The target was a HEPN domain-containing protein from Caulobacter, possibly a single domain of it: MLARHPEGARYFLAIAIELALKAYLLDRGISDDWNRVYLRHDLVKALRFARRAGFTDGPAKLPELAALLSPYYTVHAISQMSAETLGSVCWVGACTTVRALIDAVVEAAGADARREGEA

The starting design was a 66-residue minibinder: MKKKKKAKLKFAEEVLDFSEEFLEFLEEIEEEDDEEEKEEDKKKLKVFMRKFKRLFKKVKRFMEDD

Two binder helices lay across a mostly helical site. The target offered a hydrophobic stretch including Ala9, Phe12, Leu19 and Trp91, with charged partners at Asp27, Asp32 and Arg99. All structures and binding effects here were computed, and would need confirming by experiment. Each variant was built on and compared with the incumbent, the best design so far.

The first variant, Ser19→Val, replaced a serine that touched target Ala9 and Leu13 and hydrogen-bonded to the Ala9 backbone. The predicted outcome was a loss of binding. Valine reached target Phe12 but could not form the hydrogen bond; that loss, or its branched bulk, may have been responsible.

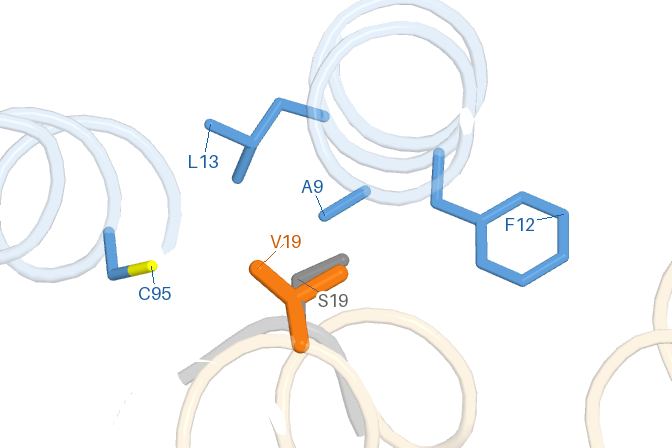
Ser19→Val, with the old side chain gray, the new one orange, and target Ala9, Phe12 and Leu13 blue. Here and below, any dashes link polar atoms that lie close in one sampled model; the text follows the consensus of the predictions, so the two can differ.

In Leu9→Tyr/Phe22→Val/Ile29→Trp/Val59→Trp, Leu9 had rested on target Ala20, Ala23 and Val105, Phe22 on His5, and Val59 on Ile15, while Ile29 had no regular partner. The modelled interaction suffered badly. No reliable complex emerged, so crowding by three new aromatic side chains was only a possible cause.

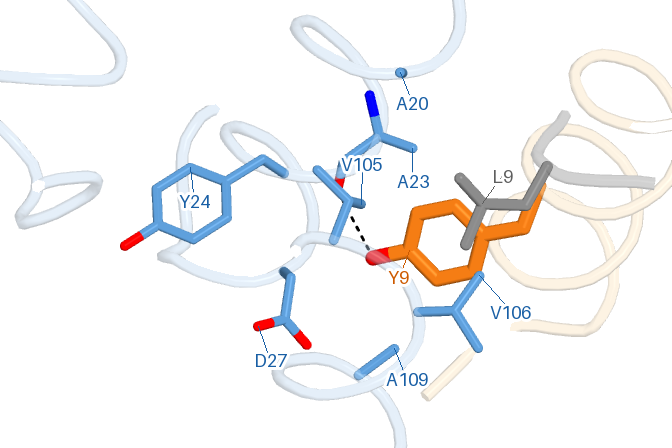
Leu9→Tyr among target Ala20, Ala23 and Val105.

Ala12→Asp/Leu16→Met/Phe18→His/Leu55→Ile altered an alanine against target Ala16, Leu19 and Ile102, a leucine against Cys95, Val98 and Arg99, and two residues on Phe12. The model suggested far lower affinity and could not place the binder convincingly. Burying aspartate among hydrophobic residues was a plausible cost, though never tested alone.

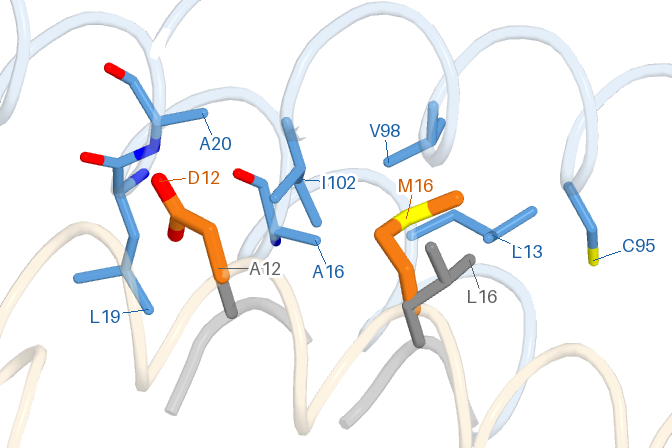
Leu16→Met and Ala12→Asp, overlaid on the earlier pose, near target Ala16, Leu19 and Val98.

Phe52→Tyr added a hydroxyl to a second-helix ring lying on target Gly8 and Phe12. The computed outcome was no real change in binding. Tyrosine kept both contacts, suggesting that either ring could serve.

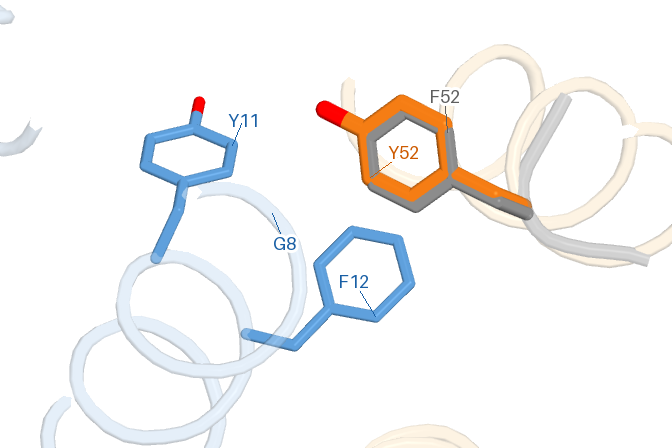
Phe52→Tyr beside target Gly8, Tyr11 and Phe12.

Before Lys8→Leu/Leu23→Val/Asp66→Trp, Lys8 touched target Leu19 and Ala23 and paired with Asp32, Leu23 met Ala9 and Trp91, and Asp66 grazed Arg36. The predicted interaction suffered. Although the tryptophan found a patch around target Tyr73, the Asp32 salt bridge disappeared and the valine no longer reached Ala9. Such losses perhaps outweighed the new packing.

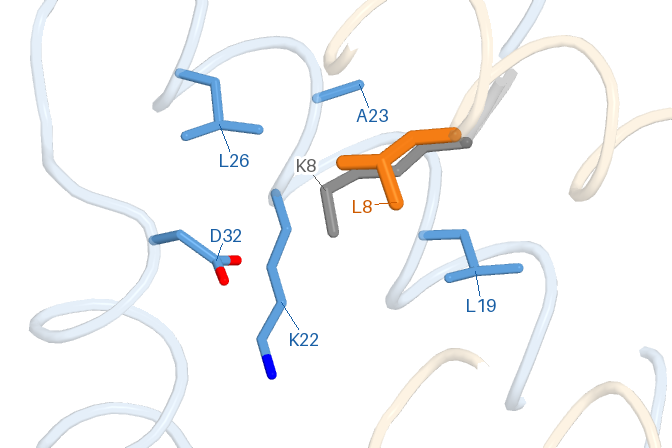
Lys8→Leu near target Lys22, Ala23, Leu26 and Asp32.

Asp65→Glu lengthened an acid at the end of the second helix that only brushed target Arg36. The model left affinity about where it was. Glutamate found no lasting partner, consistent with a peripheral position.

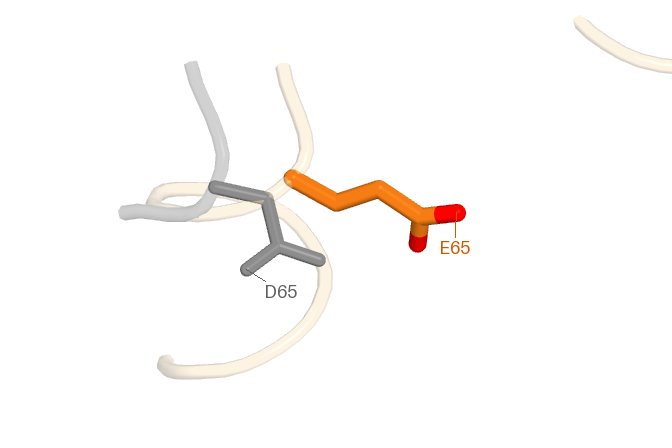
Asp65→Glu, with no target residue close enough to draw.

Ile29→Glu put a charge at a first-helix position lacking any consistent target contact. The predicted outcome was essentially unchanged binding. A salt bridge to target Arg4 appeared, but may have repaid little more than the cost of displacing water.

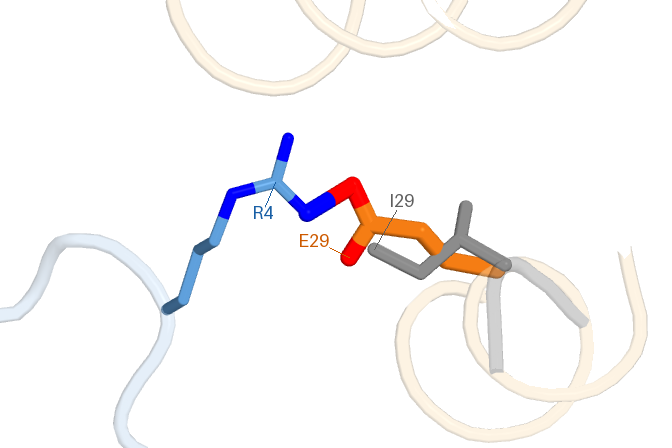
Ile29→Glu with target Arg4.

Ser19→Asp/Leu23→Gln/Val59→Ile changed both residues covering target Ala9, plus the valine on target Ile15. The modelled interaction suffered severely, with no dependable binding arrangement. Charged and polar groups probably suited the nonpolar Ala9 patch poorly, although the substitutions could not be judged separately.

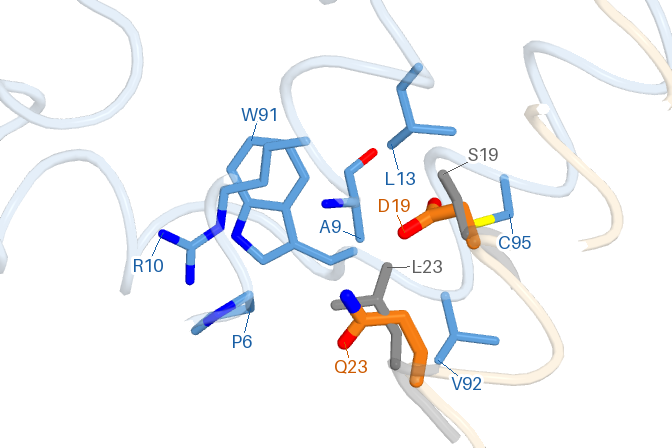
Ser19→Asp and Leu23→Gln, overlaid on the earlier pose, near target Ala9, Leu13 and Trp91.

Val15→Leu/Leu16→Ala/Ser19→Ala/Leu23→Phe reworked the first helix where it faced target Phe12, Ala16, Val98, Ala9 and Trp91. The model suggested that affinity stayed about level. Leu15 reached target Ile15 and Phe23 added target Cys95, but Ala16 made little contact, and position 19's hydrogen bond vanished, as did Glu13's bridge to target Arg99. Gains and losses may have cancelled.

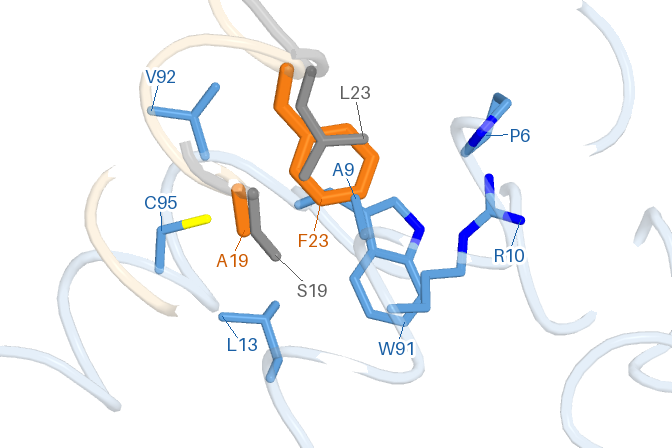
Leu23→Phe and Ser19→Ala near target Ala9, Leu13, Trp91 and Cys95.

Lys4→Asn/Leu9→Trp/Val15→Ile/Ile29→Glu replaced a lysine paired with target Asp32, the leucine on Ala20, Ala23 and Val105, the valine on Phe12 and Ala16, and the unengaged isoleucine. The computed result was no appreciable change in binding. Trp9 shifted toward target Val106 and Ala109, and position 15 added target Ile15, perhaps offsetting the lost salt bridge. Glu29 did not engage target Arg4 this time.

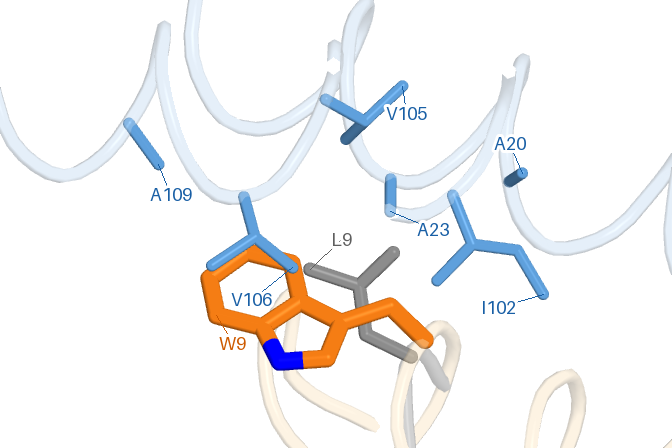
Leu9→Trp beside target Val105, Val106 and Ala109.

In Leu26→Phe/Phe56→Tyr/Met63→Asp, Leu26 had touched target Pro6, Phe56 had met Tyr11 and Phe12, and Met63 had lain on Glu18 and Leu19. The predicted interaction suffered, leaving the starting design as incumbent. Both rings retained the earlier partners, whereas aspartate gave up methionine's packing, making it the likeliest cause. Binder Lys4 also lost its salt bridge.

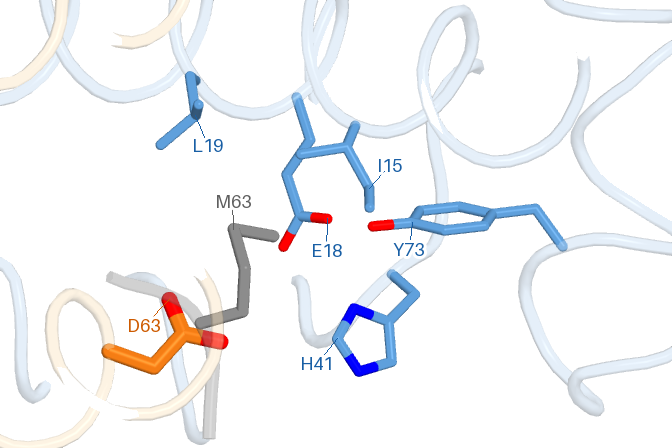
Met63→Asp near target Glu18, Leu19 and His41.

Val15→Leu/Leu23→Phe/Met49→Gln revisited the valine on target Phe12 and Ala16 and the leucine on Ala9 and Trp91, and changed a methionine with no stable contact. The model put affinity higher than before, and this variant became the incumbent. Phe23 spread across target Pro6, Ala9, Arg10, Leu13, Trp91 and Cys95, Leu15 met Phe12 and Ile15, and Gln49 only skimmed the surface. Fuller hydrophobic packing probably helped. The same leucine and phenylalanine had brought no net gain alongside alanines at 16 and 19, hinting that keeping binder Leu16 or Ser19 mattered, though Gln49 may also have contributed.

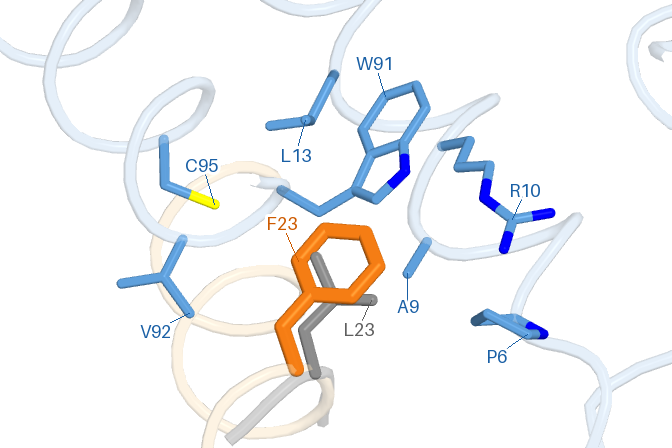
Leu23→Phe among target Ala9, Arg10, Trp91 and Cys95.

Lys5→Ile removed a lysine that touched target Ala23 and Ala109 and formed a salt bridge with Asp27. The predicted outcome was a gain in binding, and the substitution was carried forward. Isoleucine lay against target Leu26 and Asp27, while binder Met1 moved from target Leu26 to Ala109. Nonpolar packing was apparently worth more here than the charge pair.

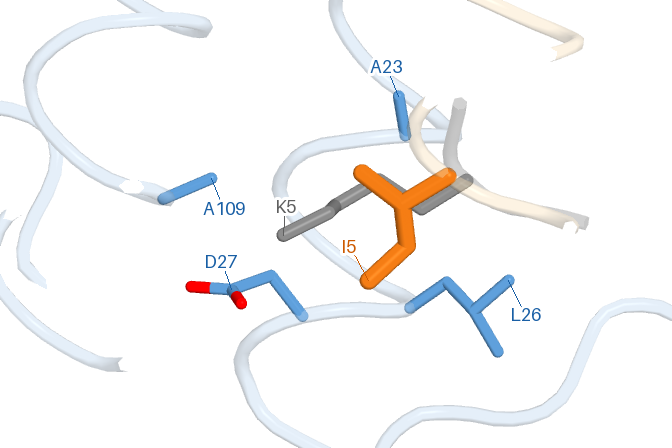
Lys5→Ile beside target Ala23, Leu26, Asp27 and Ala109.

Before Phe11→Tyr/Glu13→Arg/Phe52→Tyr/Asp66→Ser, Phe11 touched target Leu19, Glu13 paired with Arg99, Phe52 covered Gly8 and Phe12, and Asp66 had no settled partner. The modelled interaction benefited, and all four substitutions entered the incumbent. Tyr52 kept its partners, while the other three made only glancing contact. Packing elsewhere was both gained and lost, so the contacts did not explain the improvement.

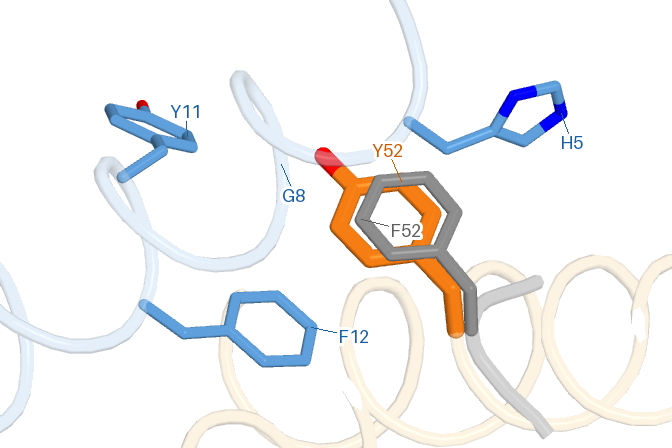
Phe52→Tyr near target His5, Gly8, Tyr11 and Phe12.

Lys8→His exchanged a lysine that ran along target Leu19, Lys22 and Ala23 and paired with Asp32. The model left affinity roughly where it was, and the incumbent stood. Histidine lost the salt bridge but added target Leu26, possibly an even trade.

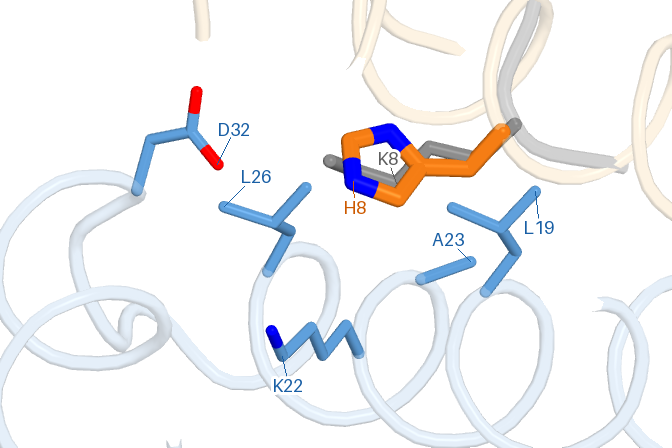
Lys8→His near target Leu19, Lys22, Leu26 and Asp32.

Lys8→Gln/Leu16→Asp/Phe22→Ser changed that same lysine, the leucine on target Cys95, Val98, Arg99 and Ile102, and the ring on His5 and Pro6. The predicted interaction was largely unaffected, and the variant was not kept. Gln8 hydrogen-bonded to the target's Leu19 backbone and Ser22 to its His5, while Asp16 engaged its Arg99 through both charge and backbone. These polar contacts may have compensated for the reduced packing.

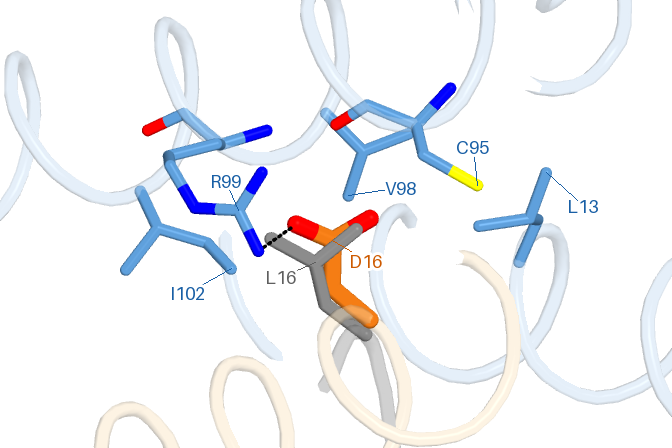
Leu16→Asp beside target Cys95, Val98 and Arg99.

The best design overall carried Lys5→Ile/Phe11→Tyr/Glu13→Arg/Val15→Leu/Leu23→Phe/Met49→Gln/Phe52→Tyr/Asp66→Ser. It had a confidently modelled interface and was predicted to bind far better than the start: MKKKIKAKLKYARELLDFSEEFFEFLEEIEEEDDEEEKEEDKKKLKVFQRKYKRLFKKVKRFMEDS

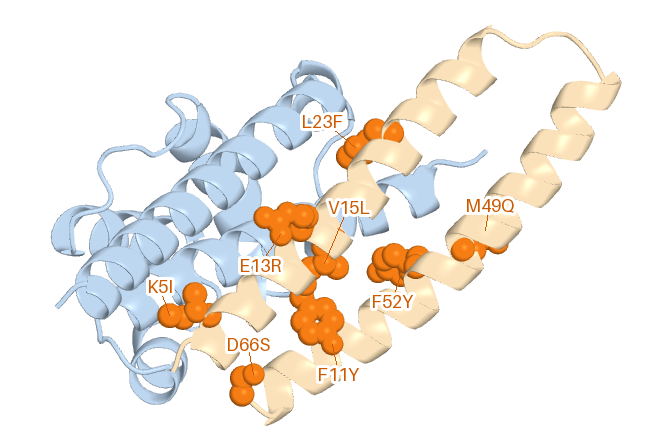
The final complex, with the target pale blue, the binder pale orange and substituted side chains as orange spheres.

Taken together, the predictions favored a broad hydrophobic face on the binder's first helix: Ile5 against target Leu26, Leu9 against Ala20 and Val105, Leu15 against Phe12 and Ile15, and Phe23 against Ala9 and Trp91. Among the retained substitutions, only Ile5 showed a benefit on its own. Small residues suited binder positions 12 and 19, with Ser19 bonding to the target backbone. Binder Phe18, Leu55, Phe56 and either tested ring at 52 surrounded target Phe12, while binder Asp17 and Glu20 paired with target Arg99. Binder position 8 tolerated histidine, and position 16 accepted aspartate in one combination.

The predictions discouraged valine at binder position 19 and, less certainly because the substitutions came in groups, aspartate at 12, 19 or 63 and small or polar residues at 23. They generally favored filling the target's nonpolar patches over collecting peripheral salt bridges.